Interviewer: The target is diphthamide biosynthesis protein 4 from Mucoromycotina, possibly just one domain of it. Its sequence is: MSTHYEVLQVSETASLDIIKQRFQQLILEHHPDKRTNSNDGTQAHNILKAWEVLRNPTSRKNYDIELQSQRNKKDVAIGAEVDLDDMEYTEDDHSFSLVCRCSGDYVITEDELEAGIDVVGCNNCSLRIRVLYDVVEEDDEEEDN

The starting design, a 72-residue minibinder, is: NPAPPGPAGFAAEEYRRMLAMLIRMAARLRRAGYPISYAEVRERARNPRLRQRLLRTFRRRLREVRRARRRQ

Predicted starting complex, target first:
Amino acid sequence: MSTHYEVLQVSETASLDIIKQRFQQLILEHHPDKRTNSNDGTQAHNILKAWEVLRNPTSRKNYDIELQSQRNKKDVAIGAEVDLDDMEYTEDDHSFSLVCRCSGDYVITEDELEAGIDVVGCNNCSLRIRVLYDVVEEDDEEEDN
Amino acid sequence: NPAPPGPAGFAAEEYRRMLAMLIRMAARLRRAGYPISYAEVRERARNPRLRQRLLRTFRRRLREVRRARRRQ
């Protein structure tokens, strides 16, 4: 999904003057009066919508806040980090599991570990976890300095 | 079906605990580039002497990986 800045081909920090110049250029390029090409109609609509939002300082500010919120939700969609040592191994299934708060399960298989996968979702709700199984520096333990 | 706790039940529980530990270590070592087969680990873990040797080897390898990353 393209942002309004991407539709107008401008930087997210662009001044209003630059945004207006790009809008004017793009609407002339994508505003055919009589065309049968439905894709041009969709592009023109997106250009007009982007300009409507970005032309007003208040609506631009609100859009930027919402855009940042959506970017933060992607990061927060991984709800927790779980060490592989805290998951239960099942030999017959060749997998590790952890009970989710919703009573479903997070499951990561040996094949997924081999493929380098480290984010798995609960099989009952929308929560996801990152499974930690890389070897890291020992910053919280052991006798060896 | 694992047997209830008892002399034989303790041995089966020990096996499952050690196997889980070895597989976790294998996953970490594979991530670090060691060509370890999970199937081979499971096979060797059935023998008490072999699984103890695997544990010692894996612990040594993990220490080597940690030391190398600390220097990097």

What is the site like?

Designer: It mixes acidic and hydrophobic residues across helices, strands and loops. The binder's first helix lies against target Leu84, Tyr89, Phe96 and Tyr133, its second meets Glu110, and its third reaches the loop around Val135. Mutations are all in the binder, and any residue numbered above 72 is the target's. The structures and effects discussed are computed predictions, unconfirmed by experiment.

Interviewer: What does Arg42Lys/Leu62Tyr do?

Designer: It ranks higher than the start and becomes the running best. Lys42 keeps the salt bridge to Glu110 and hydrogen-bonds to His94, where arginine packed. Tyr62 rests against Val135, which leucine only grazed. That added packing may help, but the mutations' effects cannot be separated.

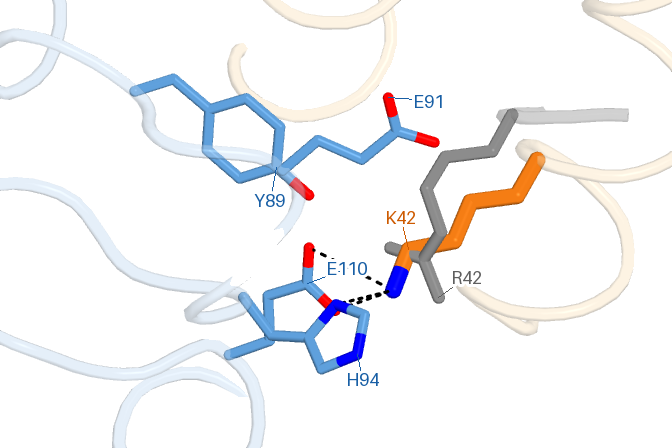
Arg42Lys near target His94 and Glu110, with the old side chain gray, the new one orange and target residues blue. Throughout, dashed lines are the polar contacts of just the one model drawn; the description keeps to bonds found in a majority of the models.

Interviewer: And Tyr62His/Arg67Leu?

Designer: It ranks far lower, with no reliable binding mode. Arg67 hardly reached Glu143, so the likelier cost is replacing Tyr62 with a smaller, more polar ring against Val135.

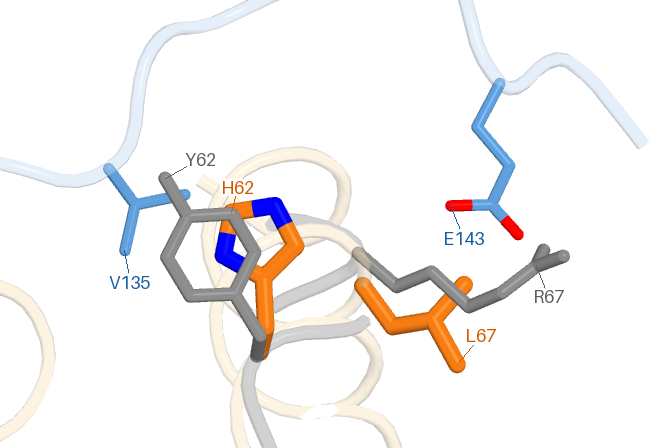
Tyr62His/Arg67Leu overlaid on the earlier pose, with target Val135 and Glu143.

Interviewer: How about Ala20Arg/Arg28Glu?

Designer: It is predicted to destabilize the complex severely, leaving the binder's placement uncertain. Arg28 formed salt bridges with Asp83 and Asp85, which glutamate would repel. Arginine may also be too large where Ala20 met Tyr89.

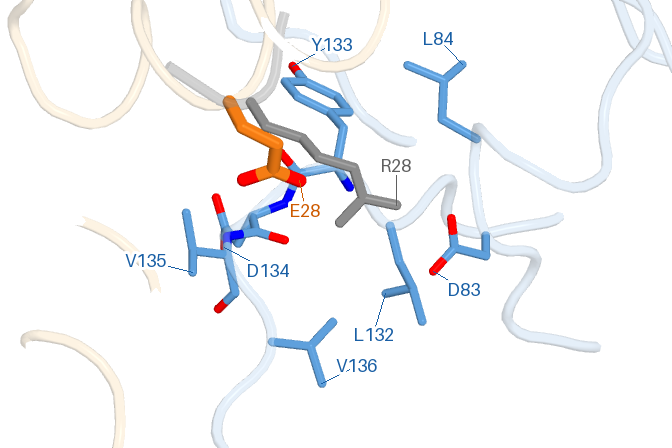
Arg28Glu overlaid on the earlier pose, with target Asp83, Tyr133 and Asp134.

Interviewer: What happens with Ala27Phe/Lys42Ser/Tyr62Leu?

Designer: This design ranks much worse and has no dependable pose. Phenylalanine adds bulk beside Leu84, Leu113 and Tyr133, serine cannot make the Glu110 salt bridge, and the ring on Val135 is gone. Any of these could contribute.

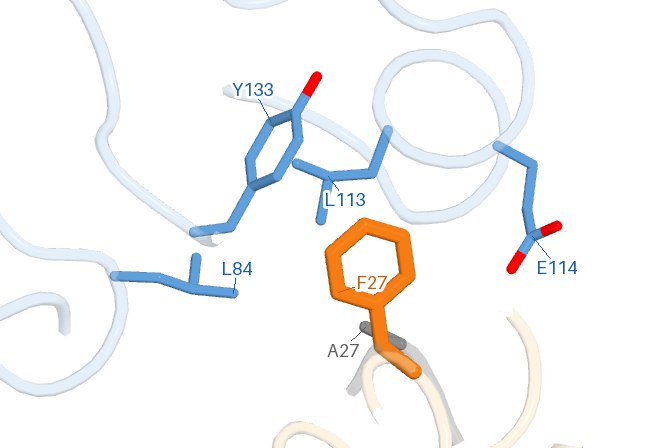
Ala27Phe with target Leu84, Leu113 and Tyr133.

Interviewer: And Ala20Leu/Arg66Leu/Arg70Lys?

Designer: It is expected to be a far weaker binder, and no clear arrangement emerges. Leucine may crowd Tyr89 at position 20, and at 66 it removes the charge paired with Glu138. Lysine at least stays positive where Arg70 touched Glu143.

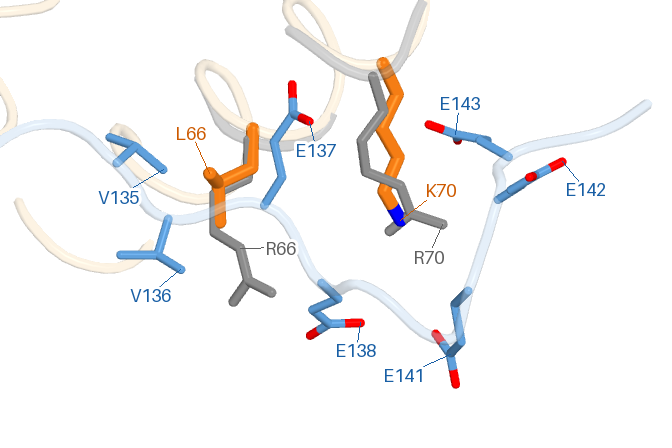
Arg66Leu and Arg70Lys overlaid on the earlier pose, with target Glu138 and Glu143.

Interviewer: What about Leu19Phe/Tyr62Glu/Arg67Phe?

Designer: It ranks far lower, without a trustworthy pose. Leu19 fitted against Tyr89 and Glu91, where a rigid ring may not. Glu62 would bring a negative charge to hydrophobic Val135, in an already acidic loop.

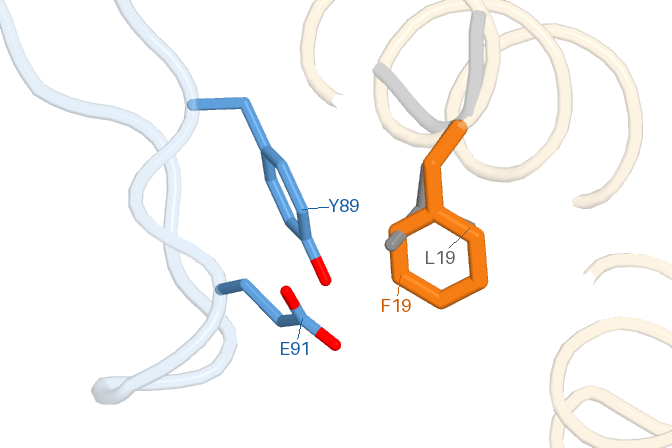
Leu19Phe overlaid on the earlier pose, with target Tyr89 and Glu91.

Interviewer: How does Arg67Pro/Arg69Tyr fare?

Designer: It ranks about level, so the running best stays. Position 67 remains marginal, now brushing Val136 and Glu137. Tyr69 holds no lasting contact, whereas arginine hydrogen-bonded to the Val135 backbone, and Arg66 loses its Glu138 salt bridge. Those polar links appear dispensable.

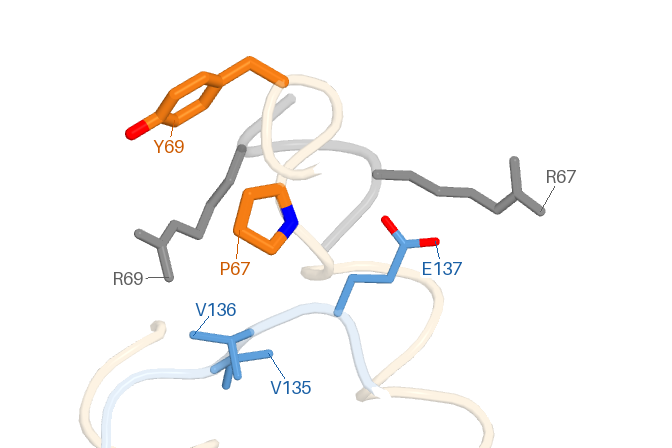
Arg67Pro/Arg69Tyr with target Val135, Val136 and Glu137, the old binder overlaid on the new pose.

Interviewer: And Tyr38Lys/Tyr62Ile/Arg70Asn?

Designer: It is predicted to destabilize the complex greatly, and the binder finds no settled position. The rings against Glu110 and Val135 both go, as does the arginine on Glu143. Lysine's complementary charge near Glu110 apparently cannot make up for this.

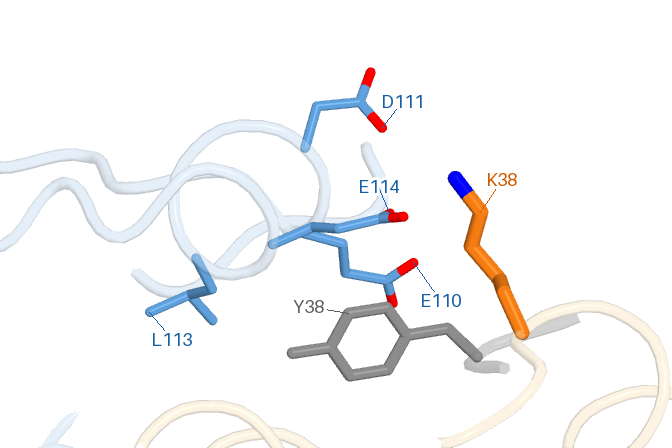
Tyr38Lys overlaid on the earlier pose, with target Glu110, Leu113 and Glu114.

Interviewer: What does Tyr15Lys/Arg24Tyr do?

Designer: It ranks much worse, with no credible docking. Tyr15 hydrogen-bonded to Glu91, while Arg24 bonded to the backbone of Leu84 and Met87 and lay against Phe96. Tyrosine probably cannot replace arginine's spread of hydrogen-bond donors, though Lys15 may share the blame.

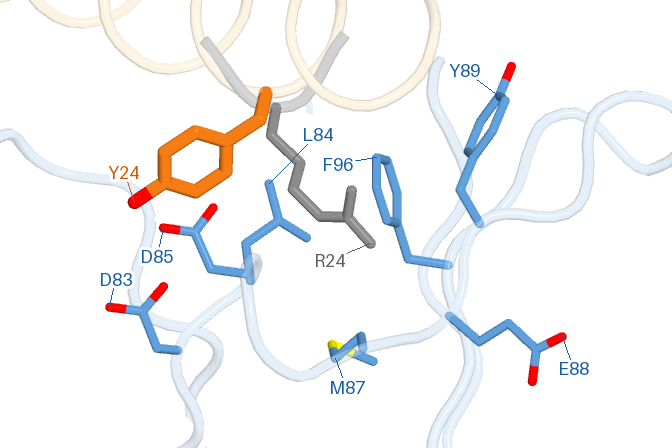
Arg24Tyr overlaid on the earlier pose, with target Leu84, Met87 and Phe96.

Interviewer: And Ala27Phe alone?

Designer: It is expected to be a weaker binder. The ring packs against Leu84, Leu113 and Tyr133, which alanine only skimmed, but the binder shifts. Arg24 loses its backbone hydrogen bonds and Arg28 its packing on Tyr133. Filling this space seems to displace more valuable contacts.

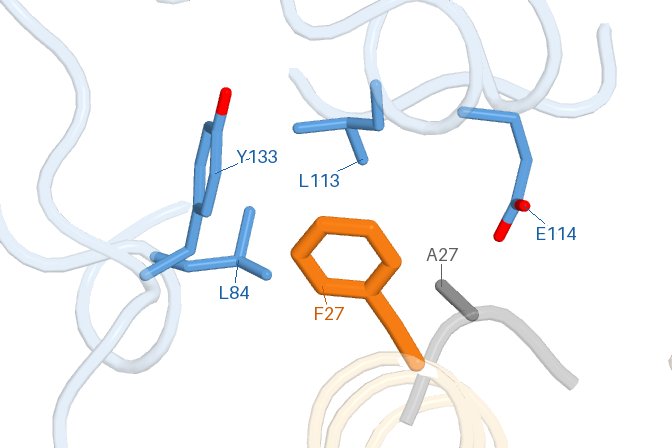
Ala27Phe with target Leu84, Leu113, Glu114 and Tyr133.

Interviewer: How about Ala20Ser/Ile23Arg?

Designer: It ranks far lower, and its pose is unresolved. Ile23 sat against Tyr89 and Phe96, and Ala20 against Tyr89. A hydroxyl and a charge probably suit this aromatic patch poorly.

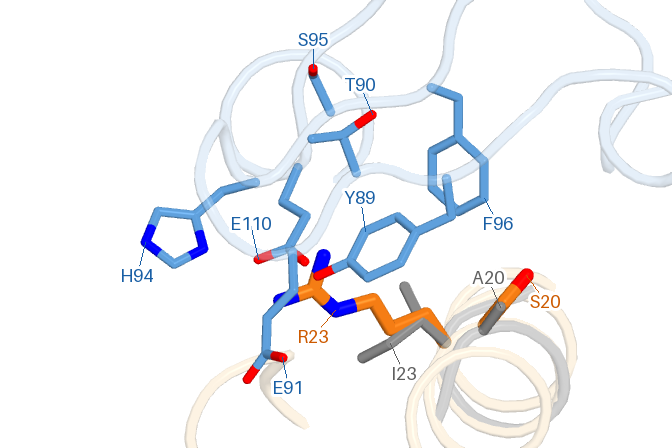
Ala20Ser/Ile23Arg overlaid on the earlier pose, with target Tyr89 and Phe96.

Interviewer: What about Tyr38Leu/Lys42Arg/Arg61Met?

Designer: It ranks about the same and is not kept. Leu38 retains tyrosine's contact with Glu110 and adds Glu114, while Arg42 keeps the salt bridge and packs on His94. Position 61 has no steady partner either way, and Arg66 loses its Glu138 salt bridge. Gains and losses may cancel.

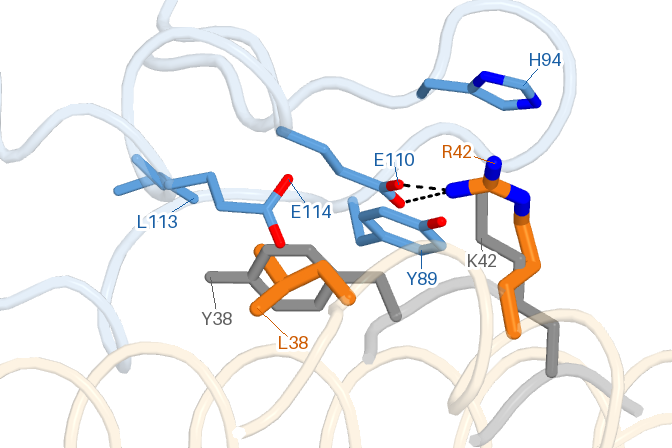
Tyr38Leu and Lys42Arg with target His94, Glu110 and Glu114.

Interviewer: And Tyr38Glu/Arg66Glu/Arg67Lys?

Designer: A much weaker binder is expected, with no convincing placement. Tyr38 lay against Glu110 and Arg66 paired with Glu138, so both new glutamates would face like charges. Repulsion is a plausible cause.

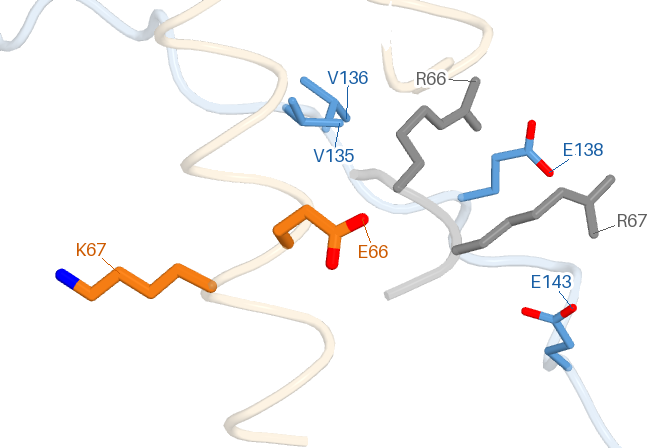
Arg66Glu and Arg67Lys overlaid on the earlier pose, with target Glu138 and Glu143.

Interviewer: What happens with Leu19Ile/Arg28Gln?

Designer: It ranks far worse and yields no reliable complex. Neutral glutamine cannot form Arg28's salt bridges to Asp83 and Asp85, although isoleucine's different branching could also disturb packing on Tyr89.

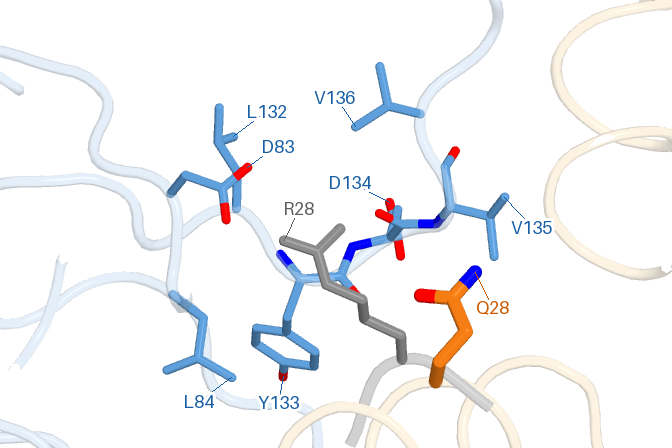
Arg28Gln overlaid on the earlier pose, with target Asp83, Tyr133 and Asp134.

Interviewer: And Tyr38Leu alone?

Designer: It is predicted to stabilize the complex and becomes the running best. Tyrosine packed on Glu110, whereas leucine also reaches Glu114 and hydrogen-bonds to it through its own backbone. Ala27 now meets Leu113. The smaller side chain may allow a closer fit, outweighing lost salt bridges from Arg30 to Glu114 and Arg66 to Glu138.

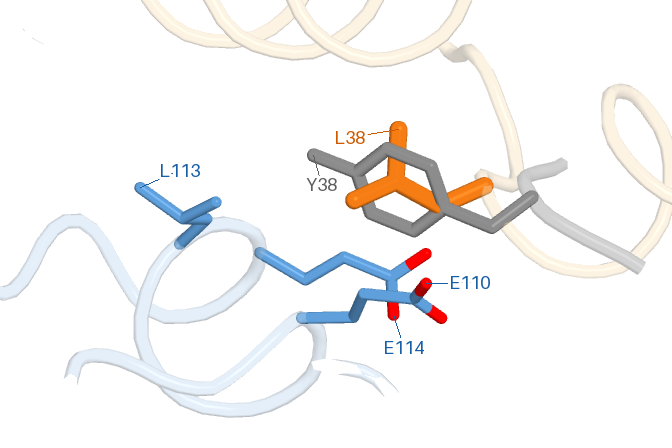
Tyr38Leu with target Glu110, Leu113 and Glu114.

Interviewer: How does Arg28Leu/Ala39Leu fare?

Designer: It ranks far lower, with no well-defined pose. Leu28 gives up the salt bridges to Asp83 and Asp85 and a hydrogen bond to the Asp134 backbone. Leu39 adds bulk where alanine just reached Glu114. The lost charge is a likely cause, but is not isolated.

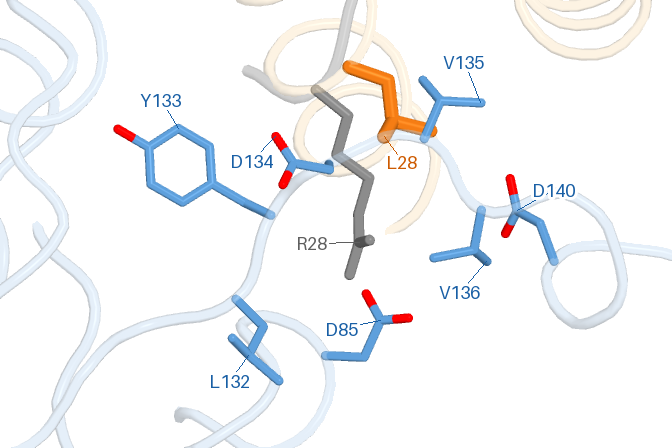
Arg28Leu overlaid on the earlier pose, with target Asp85, Tyr133 and Asp134.

Interviewer: What about Lys42Arg/Leu50Gly/Arg69Leu?

Designer: It is expected to be a stronger binder and takes over as the running best. Arg42 keeps the Glu110 salt bridge and packs on His94 instead of hydrogen-bonding. Leu69 trades a salt bridge with Glu137 for packing on Val136 and Glu137. Position 50 has no steady target contact before or after. No single mutation can claim the gain.

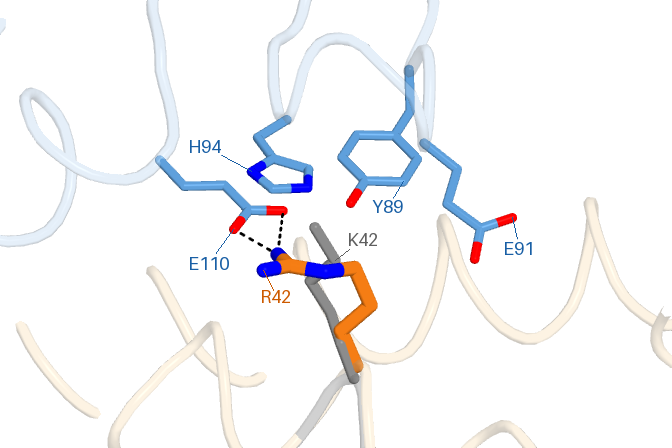
Lys42Arg with target His94 and Glu110.

Interviewer: And Ala20Met?

Designer: It ranks much worse. Alanine rested on Tyr89, but methionine reaches to Leu84, Asp85 and Phe96, and Arg24 loses its packing and backbone hydrogen bond with Leu84. The longer side chain seems to intrude on Arg24's space.

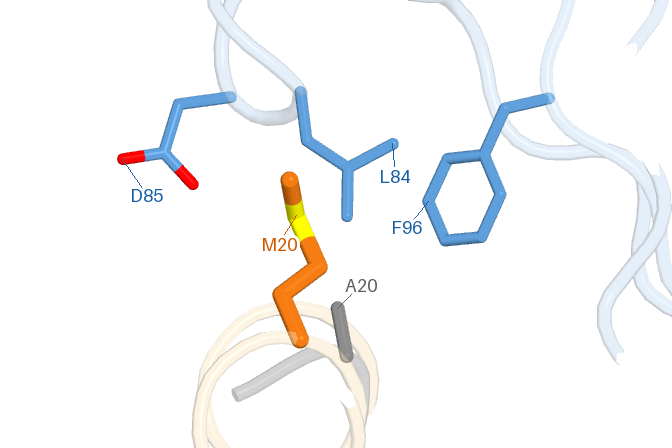
Ala20Met with target Leu84, Asp85 and Phe96, the old binder overlaid on the new pose.

Interviewer: Which design is best overall?

Designer: The one carrying Tyr38Leu/Leu50Gly/Leu62Tyr/Arg69Leu, with Arg42 restored. It ranks far higher than the start, and its interface is predicted with confidence. Its sequence is: NPAPPGPAGFAAEEYRRMLAMLIRMAARLRRAGYPISLAEVRERARNPRGRQRLLRTFRRRYREVRRALRRQ

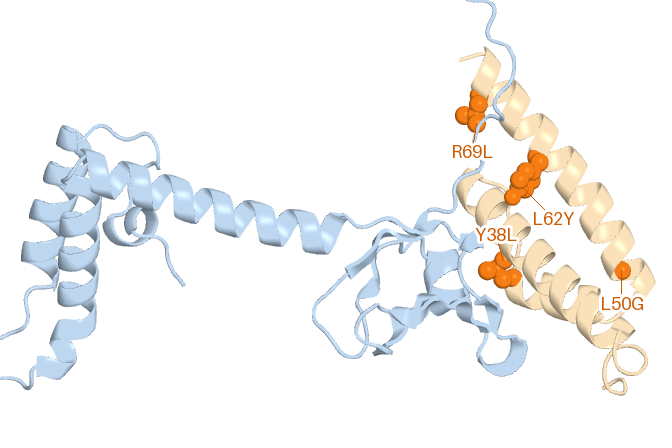
The final complex, with the target pale blue, the binder pale orange and side chains that differ from the start as orange spheres.

Interviewer: What does this target want from a binder?

Designer: The predictions favor a snug first helix, with hydrophobic Leu19 and Ile23 on the Tyr89 and Phe96 patch, Tyr15 hydrogen-bonding to Glu91, and small alanines at 20 and 27. Arginines supply the polar contacts: Arg24 to the Leu84 and Met87 backbone, Arg28 to Asp83 and Asp85, and Arg31 to Asp118 and Asp134.

In the second helix, they favor leucine at 38 and a positive charge at 42 facing Glu110. In the third, Tyr62, Val65 and Leu69 pack along the loop from Val135 to Glu137, where salt bridges seem less important.

They disfavor bulk at 20 or 27. Designs that remove Arg24, Arg28 or Tyr62 from the running best, put a charge at 23, or point glutamates at the target's acids also rank poorly, though that evidence comes only from combined mutations.